# Editing a nanobody against an Acinetobacter NIPSNAP family protein

A phenylalanine on one helix of this Acinetobacter NIPSNAP family protein sat where all three CDR loops of the starting nanobody met. All structures here were predictions, and each effect on binding was computed from them rather than measured.

Target: MIYQLRIYTLKSKEAAQTYLKIWEKHVESLSKFNIKTHAVYLDQATECQVIALVSYEDRSDPNEVTKQYMNSSEFHKDMKGFDFSNFINVEEKILIESSFKLSN

Starting nanobody: QVQLVESGGGLVRTGGSLRLSCAASGSDLSNLIFKWYRQAPGLQREWIATIAPDGRTDYASSVEGRFTGSRENEETVYLYLNNLEPEDTAVYYCEVLDFAEARQYWGQGTQVTVSS

Structure prediction before any mutation:
């Protein structure tokens, strides 16, 4: 799997909380595009960042799959009524999995 | 990849008006969030406007009522600067948040100079 960290900075705590709840819908809608959600967090210090860990199928192009998702009716339905001007910044990191295994 | 070109800056008298444009180019320009910033000499860059993919706009209180953003299409936005004051003198920058790729891109800026 190809792992990615996505970091969304919102202009207020209220906008971040709203976007965090939208991610409940995103978990299901992303899975229809073979994008798995592993965790979603709100940063503790500011409460203005939503942080998601996702993964893509091996040999997929994460950018192409994400563009297909964001052009879909599923994405637009999830985002209905959310003001995109709430986004201050968007960041990502593609991750290399460590060689050691974590215990459950 | 997204490239941005700002234009429309210049020299204008107090009370004058300008139209800035920001044109994006690249392979996929859907879902772009356009933002306008300005930076006066010796000051930090100041956010002034956001233009969402659906054309919704938001403004800093310092410019609200005088500046108007609009979206012509997926690639091009305008910023109309009205009732300009000497304090509006700055380099105006366009930023794009590519929400799909989770990246931001900046233009080189366009100079706005307001004379008394």
């Amino acid at each position: 799997m190809i792992y990615q960290l996505r970091i969304y900075t919102l202009k207020s705590k209220e906008a971040a909380q709203t976007y965090l709840k939208i991610w409940e819908k995103h978990v299901e809608s992303l899975s229809k595009f073979n994008i798995k959600t592993h965790a979603v967090y709100l940063d503790q210090a500011t409460e203005c960042q939503v942080i998601a860990l996702v993964s893509y199928e091996d040999r997929s192009d994460p950018n192409e799959v994400t563009k297909q998702y964001m052009n879909s009716s599923e994405f637009h339905k999830d985002m209905k009524g959310f003001d995109f001007s709430n986004f201050i910044n968007v960041e990502e990191k593609i991750l290399i999995e460590s060689s050691f295994k974590l215990s459950n | 990849q997204v490239q941005l070109v700002e234009s429309g800056g210049g020299l204008v008298r107090t009370g004058g008006s300008l139209r800035l444009s920001c044109a994006a180019s690249g392979s996929d320009l859907s879902n772009l969030i356009f933002k306008w910033y300005r930076q006066a000499p010796g000051l930090q860059r100041e956010w002034i406007a956001t233009i969402a993919p659906d054309g919704r706009t938001d403004y800093a209180s310092s410019v609200e009522g005088r500046f108007t953003g609009s979206r012509e299409n997926e690639e091009t936005v305008y910023l109309y600067l009205n009732n300009l004051e000497p304090e509006d003198t700055a380099v105006y920058y366009c930023e794009v948040l590519d929400f799909a790729e989770a990246r931001q891109y900046w233009g080189q800026g366009t100079q706005v100079t307001v004379s008394s």

That target residue was Phe84, counting sequentially along each chain rather than by an antibody scheme. Each step edited the reference, meaning the best design up to that point.

## Step 1: L97F and R103P

In CDR3, Leu97 rested against target Asn89, while Arg103 only grazed target Val90 and Glu92. The double edit was predicted to bind much more weakly and was dropped. No reliable binding pose emerged, so contacts could not explain the loss. The bulkier ring or the rigid proline may have distorted the loop.

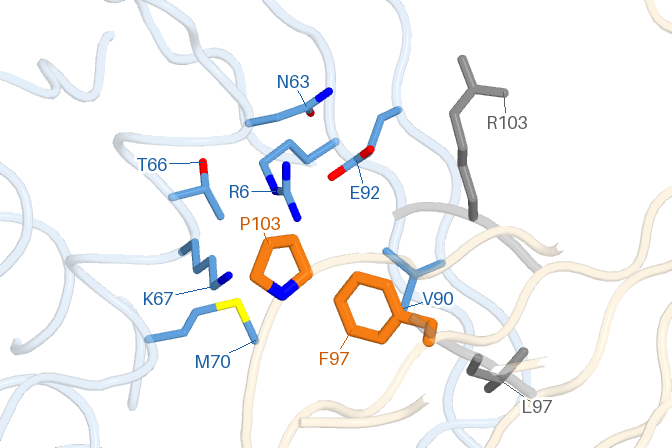
L97F and R103P with target Arg6, Val90 and Glu92, showing old side chains in gray, new ones in orange and target residues in blue. In every panel, a dashed line is a polar contact in that particular model; the text follows the consensus of the predictions, so the two can differ.

## Step 2: N31H

Asn31 in CDR1 hydrogen-bonded to target Asn71. With histidine, the nanobody was predicted to bind more tightly and became the reference. His31 lay against target Met70 and bonded to its backbone, suggesting that a ring suited this partly hydrophobic stretch of helix.

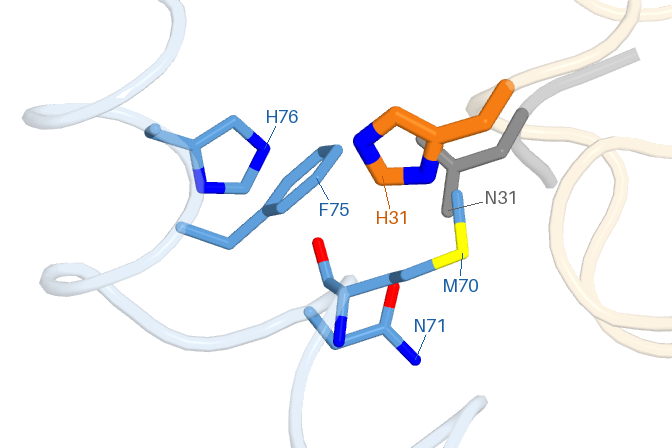
N31H beside target Met70 and Asn71.

## Step 3: R56G and A100R

Arg56 in CDR2 touched target Asp83, and the backbone of Ala100 in CDR3 bonded to target Arg6. Predicted binding was far weaker, so neither edit was kept.

Gly56 had no consistent partner. Arg100 pressed against target Thr66, Lys67 and Met70, and binder Glu101 lost its salt bridge to Lys67. Placing a positive charge beside that lysine was a plausible cause, though the glycine could have contributed.

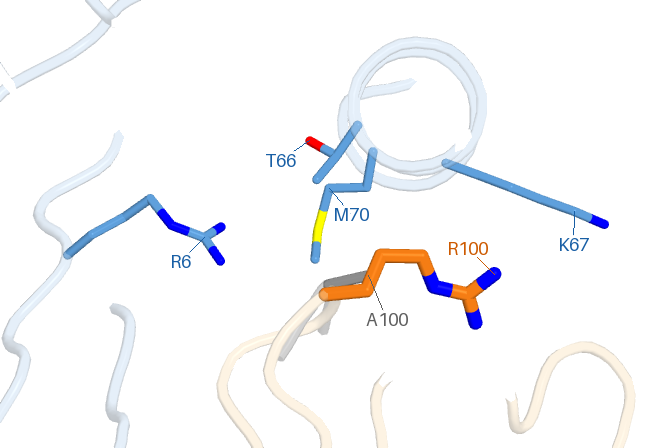
A100R among target Arg6, Thr66, Lys67 and Met70.

## Step 4: H31F and P53F

Binder His31 contacted target Met70, and Pro53 in CDR2 lay on target Phe84. This pair was predicted to bind more tightly, and both edits entered the reference.

Phe31 gave up the hydrogen bond but covered target Met70 and Asn71, while Phe53 met Phe84. Binder Glu101 also picked up contact with target Asn63. Burying more nonpolar surface probably helped, but neither edit could be credited alone.

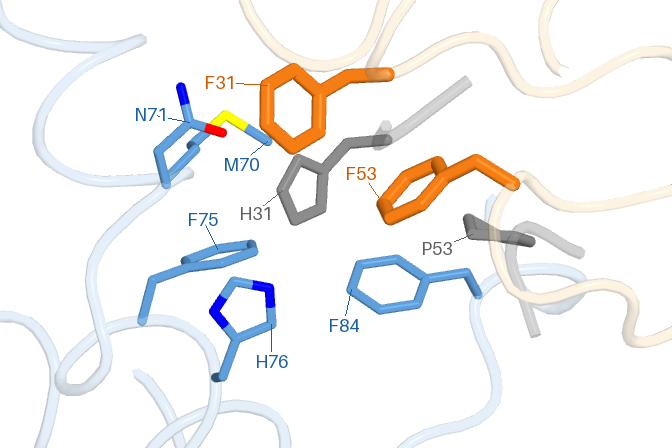
H31F and P53F with target Met70, Asn71 and Phe84.

## Step 5: K35W

Lys35 in CDR1 hydrogen-bonded to the backbone of target Ile88. The tryptophan version was predicted to bind much more weakly and was discarded. Trp35 touched Ile88 without that bond, and binder Leu97 gained contact with target Val90. This strand apparently suited a slender hydrogen-bond donor better than a bulky ring.

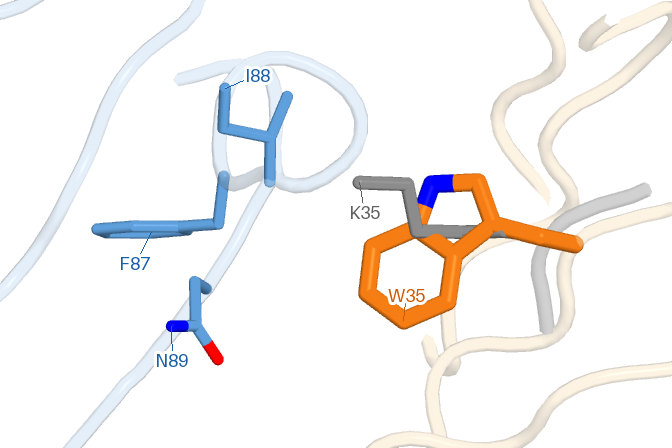
K35W beside target Phe87, Ile88 and Asn89.

## Step 6: T50Q and E101L

Thr50 in CDR2 touched target Ser85. Glu101 in CDR3 lay against target Asn63 and Lys67, forming a salt bridge with the latter. Together the edits weakened predicted binding, and the reference stood.

Gln50 bonded to the backbone of target Ser85 and Phe87, while Leu101 kept its neighbors but lacked the charge. Elsewhere, binder Arg56 paired with target Asp83, and binder Phe99 lost touch with target Phe84. The losses may have outweighed the new polar contacts.

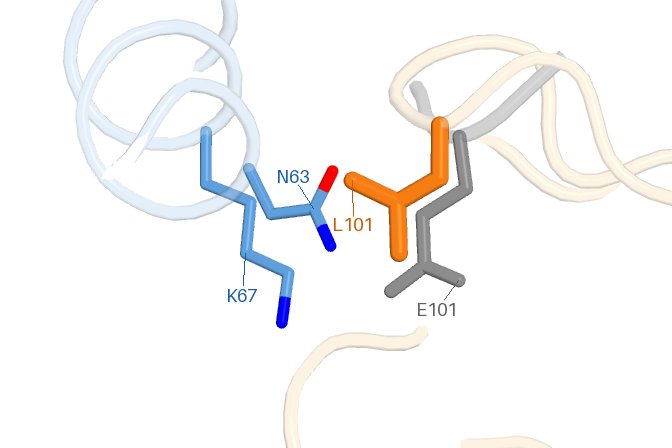
E101L with target Asn63 and Lys67.

## Step 7: R103M

In the current reference, Arg103 of CDR3 formed a salt bridge with target Glu92. The methionine variant was predicted to bind about as tightly and was not adopted. Met103 merely brushed target Val90, so the bridge seemed to add little, as is common for ion pairs exposed to water.

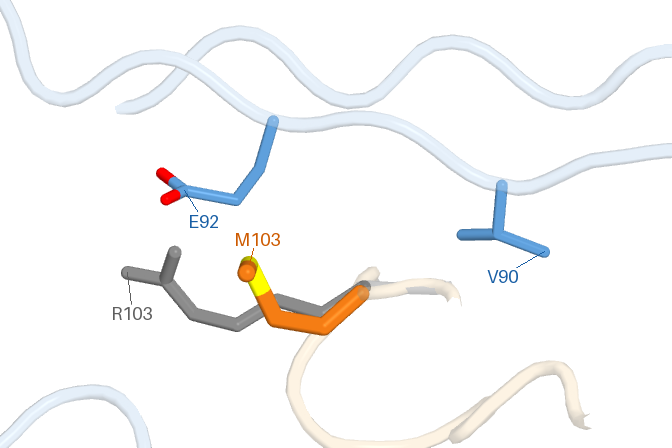
R103M near target Val90 and Glu92.

## Step 8: F31R

Binder Phe31 covered target Met70 and Asn71. Arginine made predicted binding much weaker, so phenylalanine stayed. Arg31 touched Met70 and bonded to its backbone, just as histidine had. That bond was evidently not enough, and the site probably preferred a neutral ring to a flexible, charged chain.

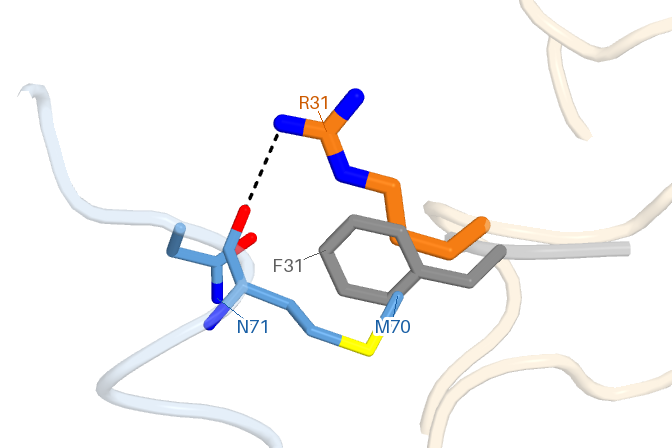
F31R against target Met70 and Asn71.

## Step 9: A100P and A102G

In CDR3, Ala100 touched target Met70 and bonded through its backbone to target Arg6, while Ala102 lay along target Val90, Glu91 and Glu92. Predicted binding hardly changed, and both alanines were retained.

Pro100 preserved those contacts and added target Lys67, and Gly102 made a backbone-to-backbone bond with Glu92. Binder Ala52 reached target Ser85, but binder Phe99 left target Phe84 and binder Glu101 lost its salt bridge. Gains and losses may have cancelled.

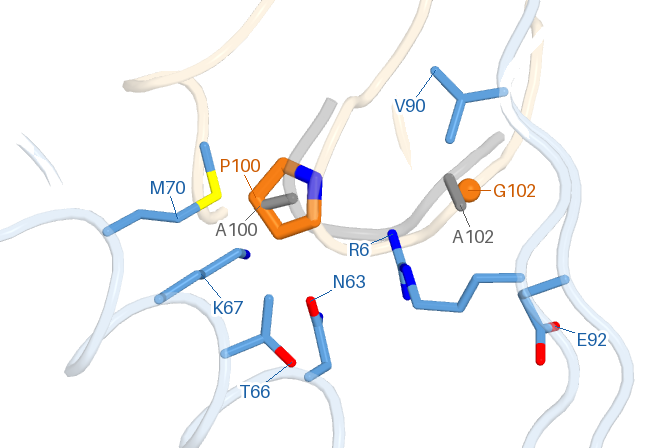
A100P and A102G with target Arg6, Lys67, Met70 and Glu92.

## Step 10: F53Y and E101N

Binder Phe53 sat on target Phe84, and binder Glu101 touched target Asn63 and paired with target Lys67. The edited design was predicted to bind more weakly and was set aside.

Tyr53 still met Phe84, whereas Asn101 bonded to Asn63 and no longer contacted Lys67. As in step 6, removing the negative charge was a likely cost, though again a second edit clouded the comparison.

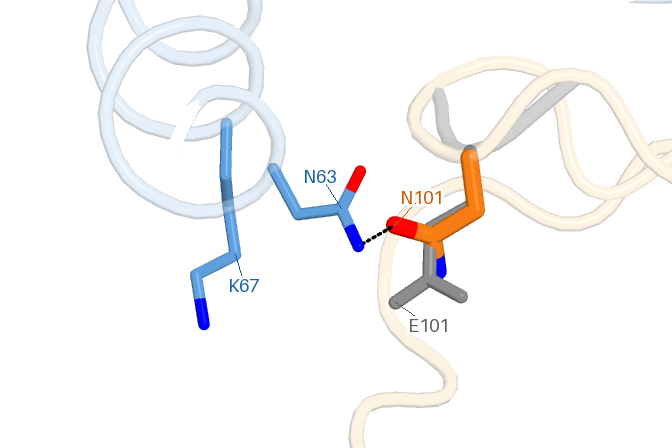
E101N beside target Asn63 and Lys67.

## Step 11: D58V

Asp58 in CDR2 formed a salt bridge with Lys11 in a target loop. Weaker binding was predicted for valine, and the aspartate remained. Val58 leaned on target Ser85 instead, apparently a poor trade for the charge pair.

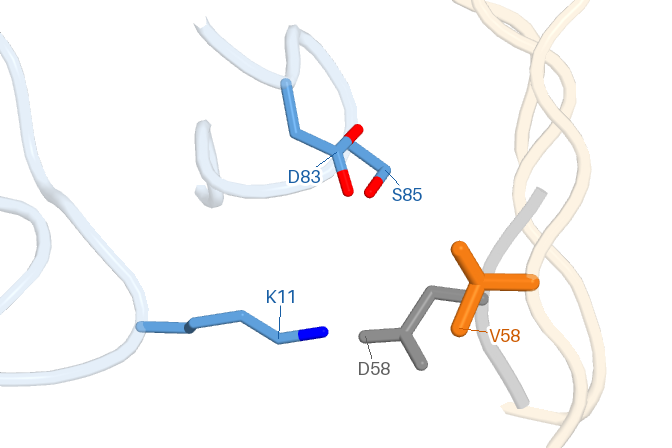
D58V with target Lys11, Asp83 and Ser85.

## Step 12: F53L

The ring of binder Phe53 rested on target Phe84. With leucine, the design was predicted to bind more weakly, leaving the reference unchanged. Leu53 still reached Phe84, although binder Glu101 lost contact with target Asn63. An aliphatic chain probably matched the target's ring less well than another ring did.

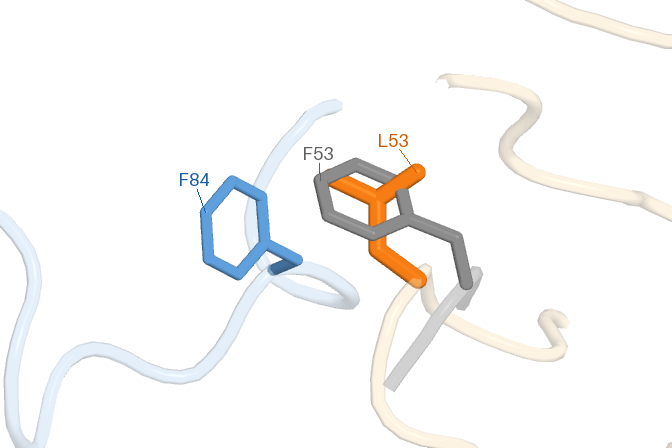
F53L against target Phe84.

## Step 13: R56S

Arg56 in CDR2 lay against target Asp83. The serine variant was predicted to bind much more tightly and became the reference.

Ser56 kept that contact and hydrogen-bonded to the backbone of target Phe84 and Ser85, as well as to the Ser85 side chain. Binder Asp54 gained a bond to the Phe84 backbone despite nearing Asp83, and binder Gln104 bonded to the backbone of target Val90. A short hydroxyl side chain likely let CDR2 settle closer.

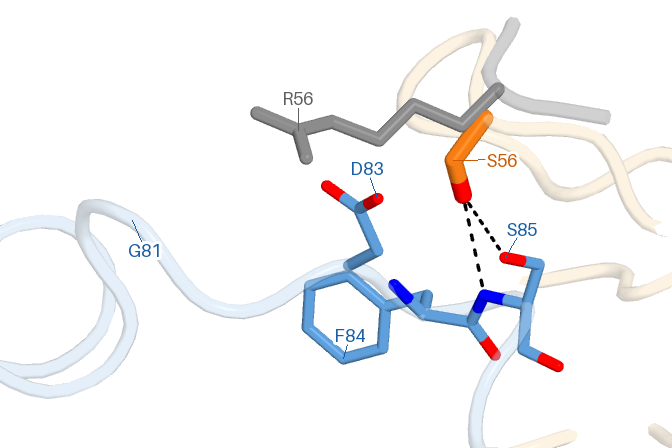
R56S with target Asp83, Phe84 and Ser85.

## Step 14: F53I

Binder Phe53 still faced target Phe84 in the updated reference. Predicted binding fell sharply with isoleucine, which was rejected.

Ile53 touched Phe84, but neighboring binder Asp54 lost both its packing and its hydrogen bond there. A new bond from binder Lys35 to the backbone of target Phe87 did not compensate. Beyond the loss of the ring, branching close to the backbone may have shifted CDR2.

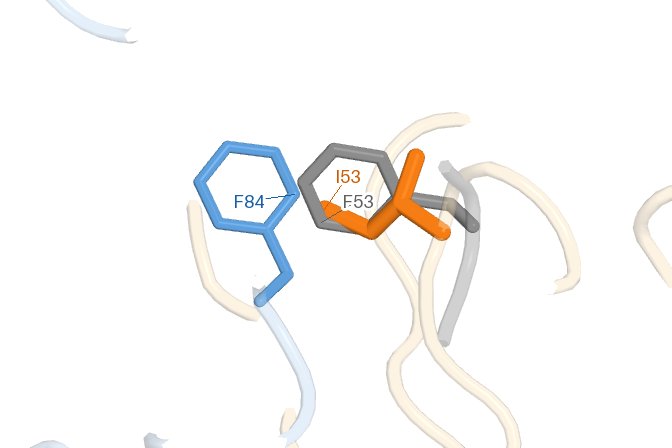
F53I beside target Phe84.

## Step 15: D58N and F99Y

Binder Asp58 paired with target Lys11. Phe99 in CDR3 nestled among target Tyr8, Met70, Phe84, Phe87 and Val90, its backbone bonded to target Arg6. The combination was predicted to bind far more weakly and was not carried forward.

Asn58 exchanged the salt bridge for a bond to target Ser85. Tyr99 kept the old contacts, touched target Phe75 and bonded to target Tyr19, while binder Phe31 lost target Asn71. The missing charge probably hurt, as in step 11, and fitting a hydroxyl into a hydrophobic pocket may have added to the cost.

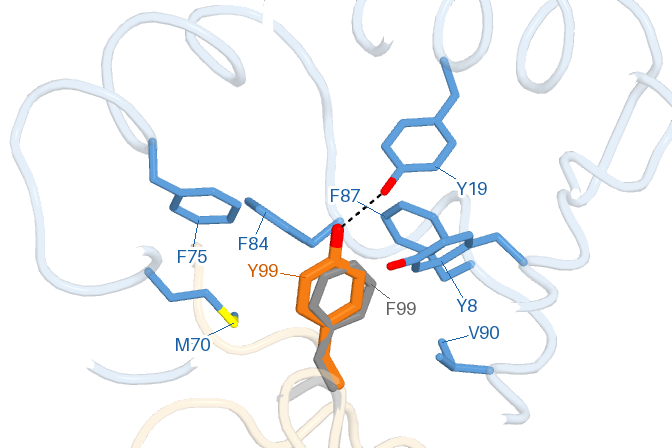
F99Y among target Tyr8, Tyr19, Met70, Phe75, Phe84, Phe87 and Val90.

## Step 16: D28S

Asp28 in CDR1 touched target Lys67 and formed a salt bridge with it. Serine left predicted binding about the same, so the reference held. Ser28 hydrogen-bonded to the lysine, which perhaps sufficed because binder Glu101 still supplied an opposite charge.

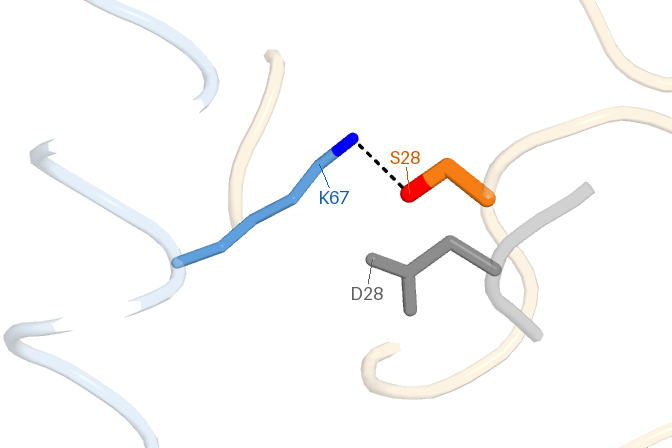
D28S next to target Lys67.

## Step 17: D54Y

Asp54 in CDR2 touched target Phe84 and bonded to its backbone, close to the like charge of target Asp83. The tyrosine design was predicted to bind more weakly and was dropped.

Tyr54 contacted Phe84 and bonded to target His76, but the backbone bond disappeared. Binder Ser56 also lost its bonds to the target backbone, gaining one to Asp83. Disturbing this network seemed to cost more than relieving the repulsion returned.

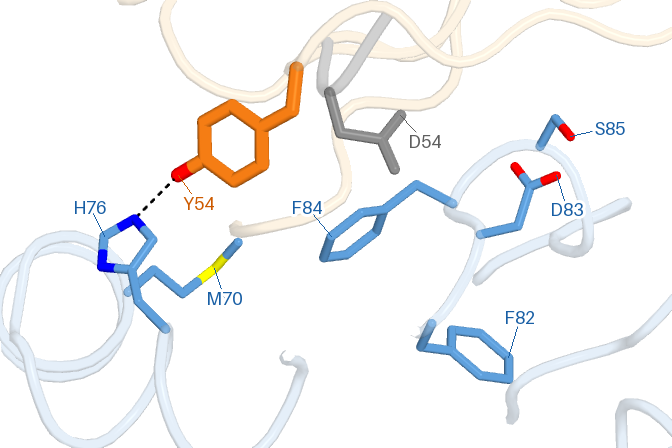
D54Y with target His76, Asp83, Phe84 and Ser85.

## The resulting design

The best design came from step 13. It carried N31F (by way of histidine), P53F and R56S, and was predicted to bind much more tightly than the starting nanobody.

Final nanobody: QVQLVESGGGLVRTGGSLRLSCAASGSDLSFLIFKWYRQAPGLQREWIATIAFDGSTDYASSVEGRFTGSRENEETVYLYLNNLEPEDTAVYYCEVLDFAEARQYWGQGTQVTVSS

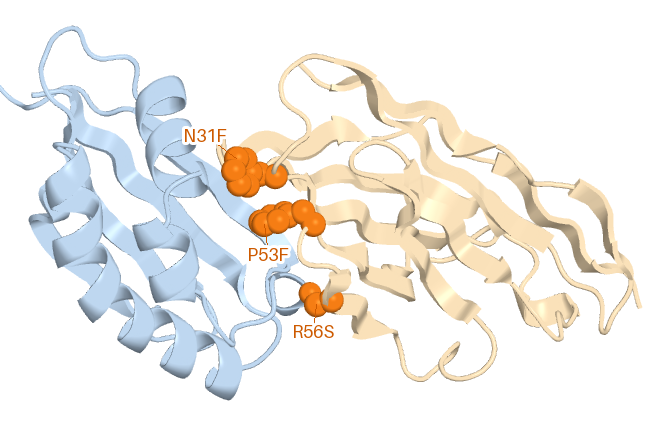
The final complex, with the target in pale blue, the binder in pale orange and the side chains changed from the start as orange spheres.

## What this target wants from a binder

The predictions favored aromatic rings on the target's hydrophobic surface: binder Phe31 on Met70, Phe53 on Phe84, and Phe99 in the pocket lined by Tyr8 and Phe87. They also favored hydrogen bonds to the target backbone, made by a small serine at binder position 56 together with Asp54 and Lys35.

Among the charges, the predictions supported binder Asp58 opposite target Lys11 and, less directly, binder Glu101 opposite target Lys67. The charges at binder positions 28 and 103 appeared dispensable.

The binder edits to avoid, by these predictions, were arginine at 31, leucine or isoleucine at 53, bulky rings at 35 or 54, and valine at 58. Arg100, Tyr99, Phe97 and Pro103 were also suspect in the binder, though each was seen only alongside another edit.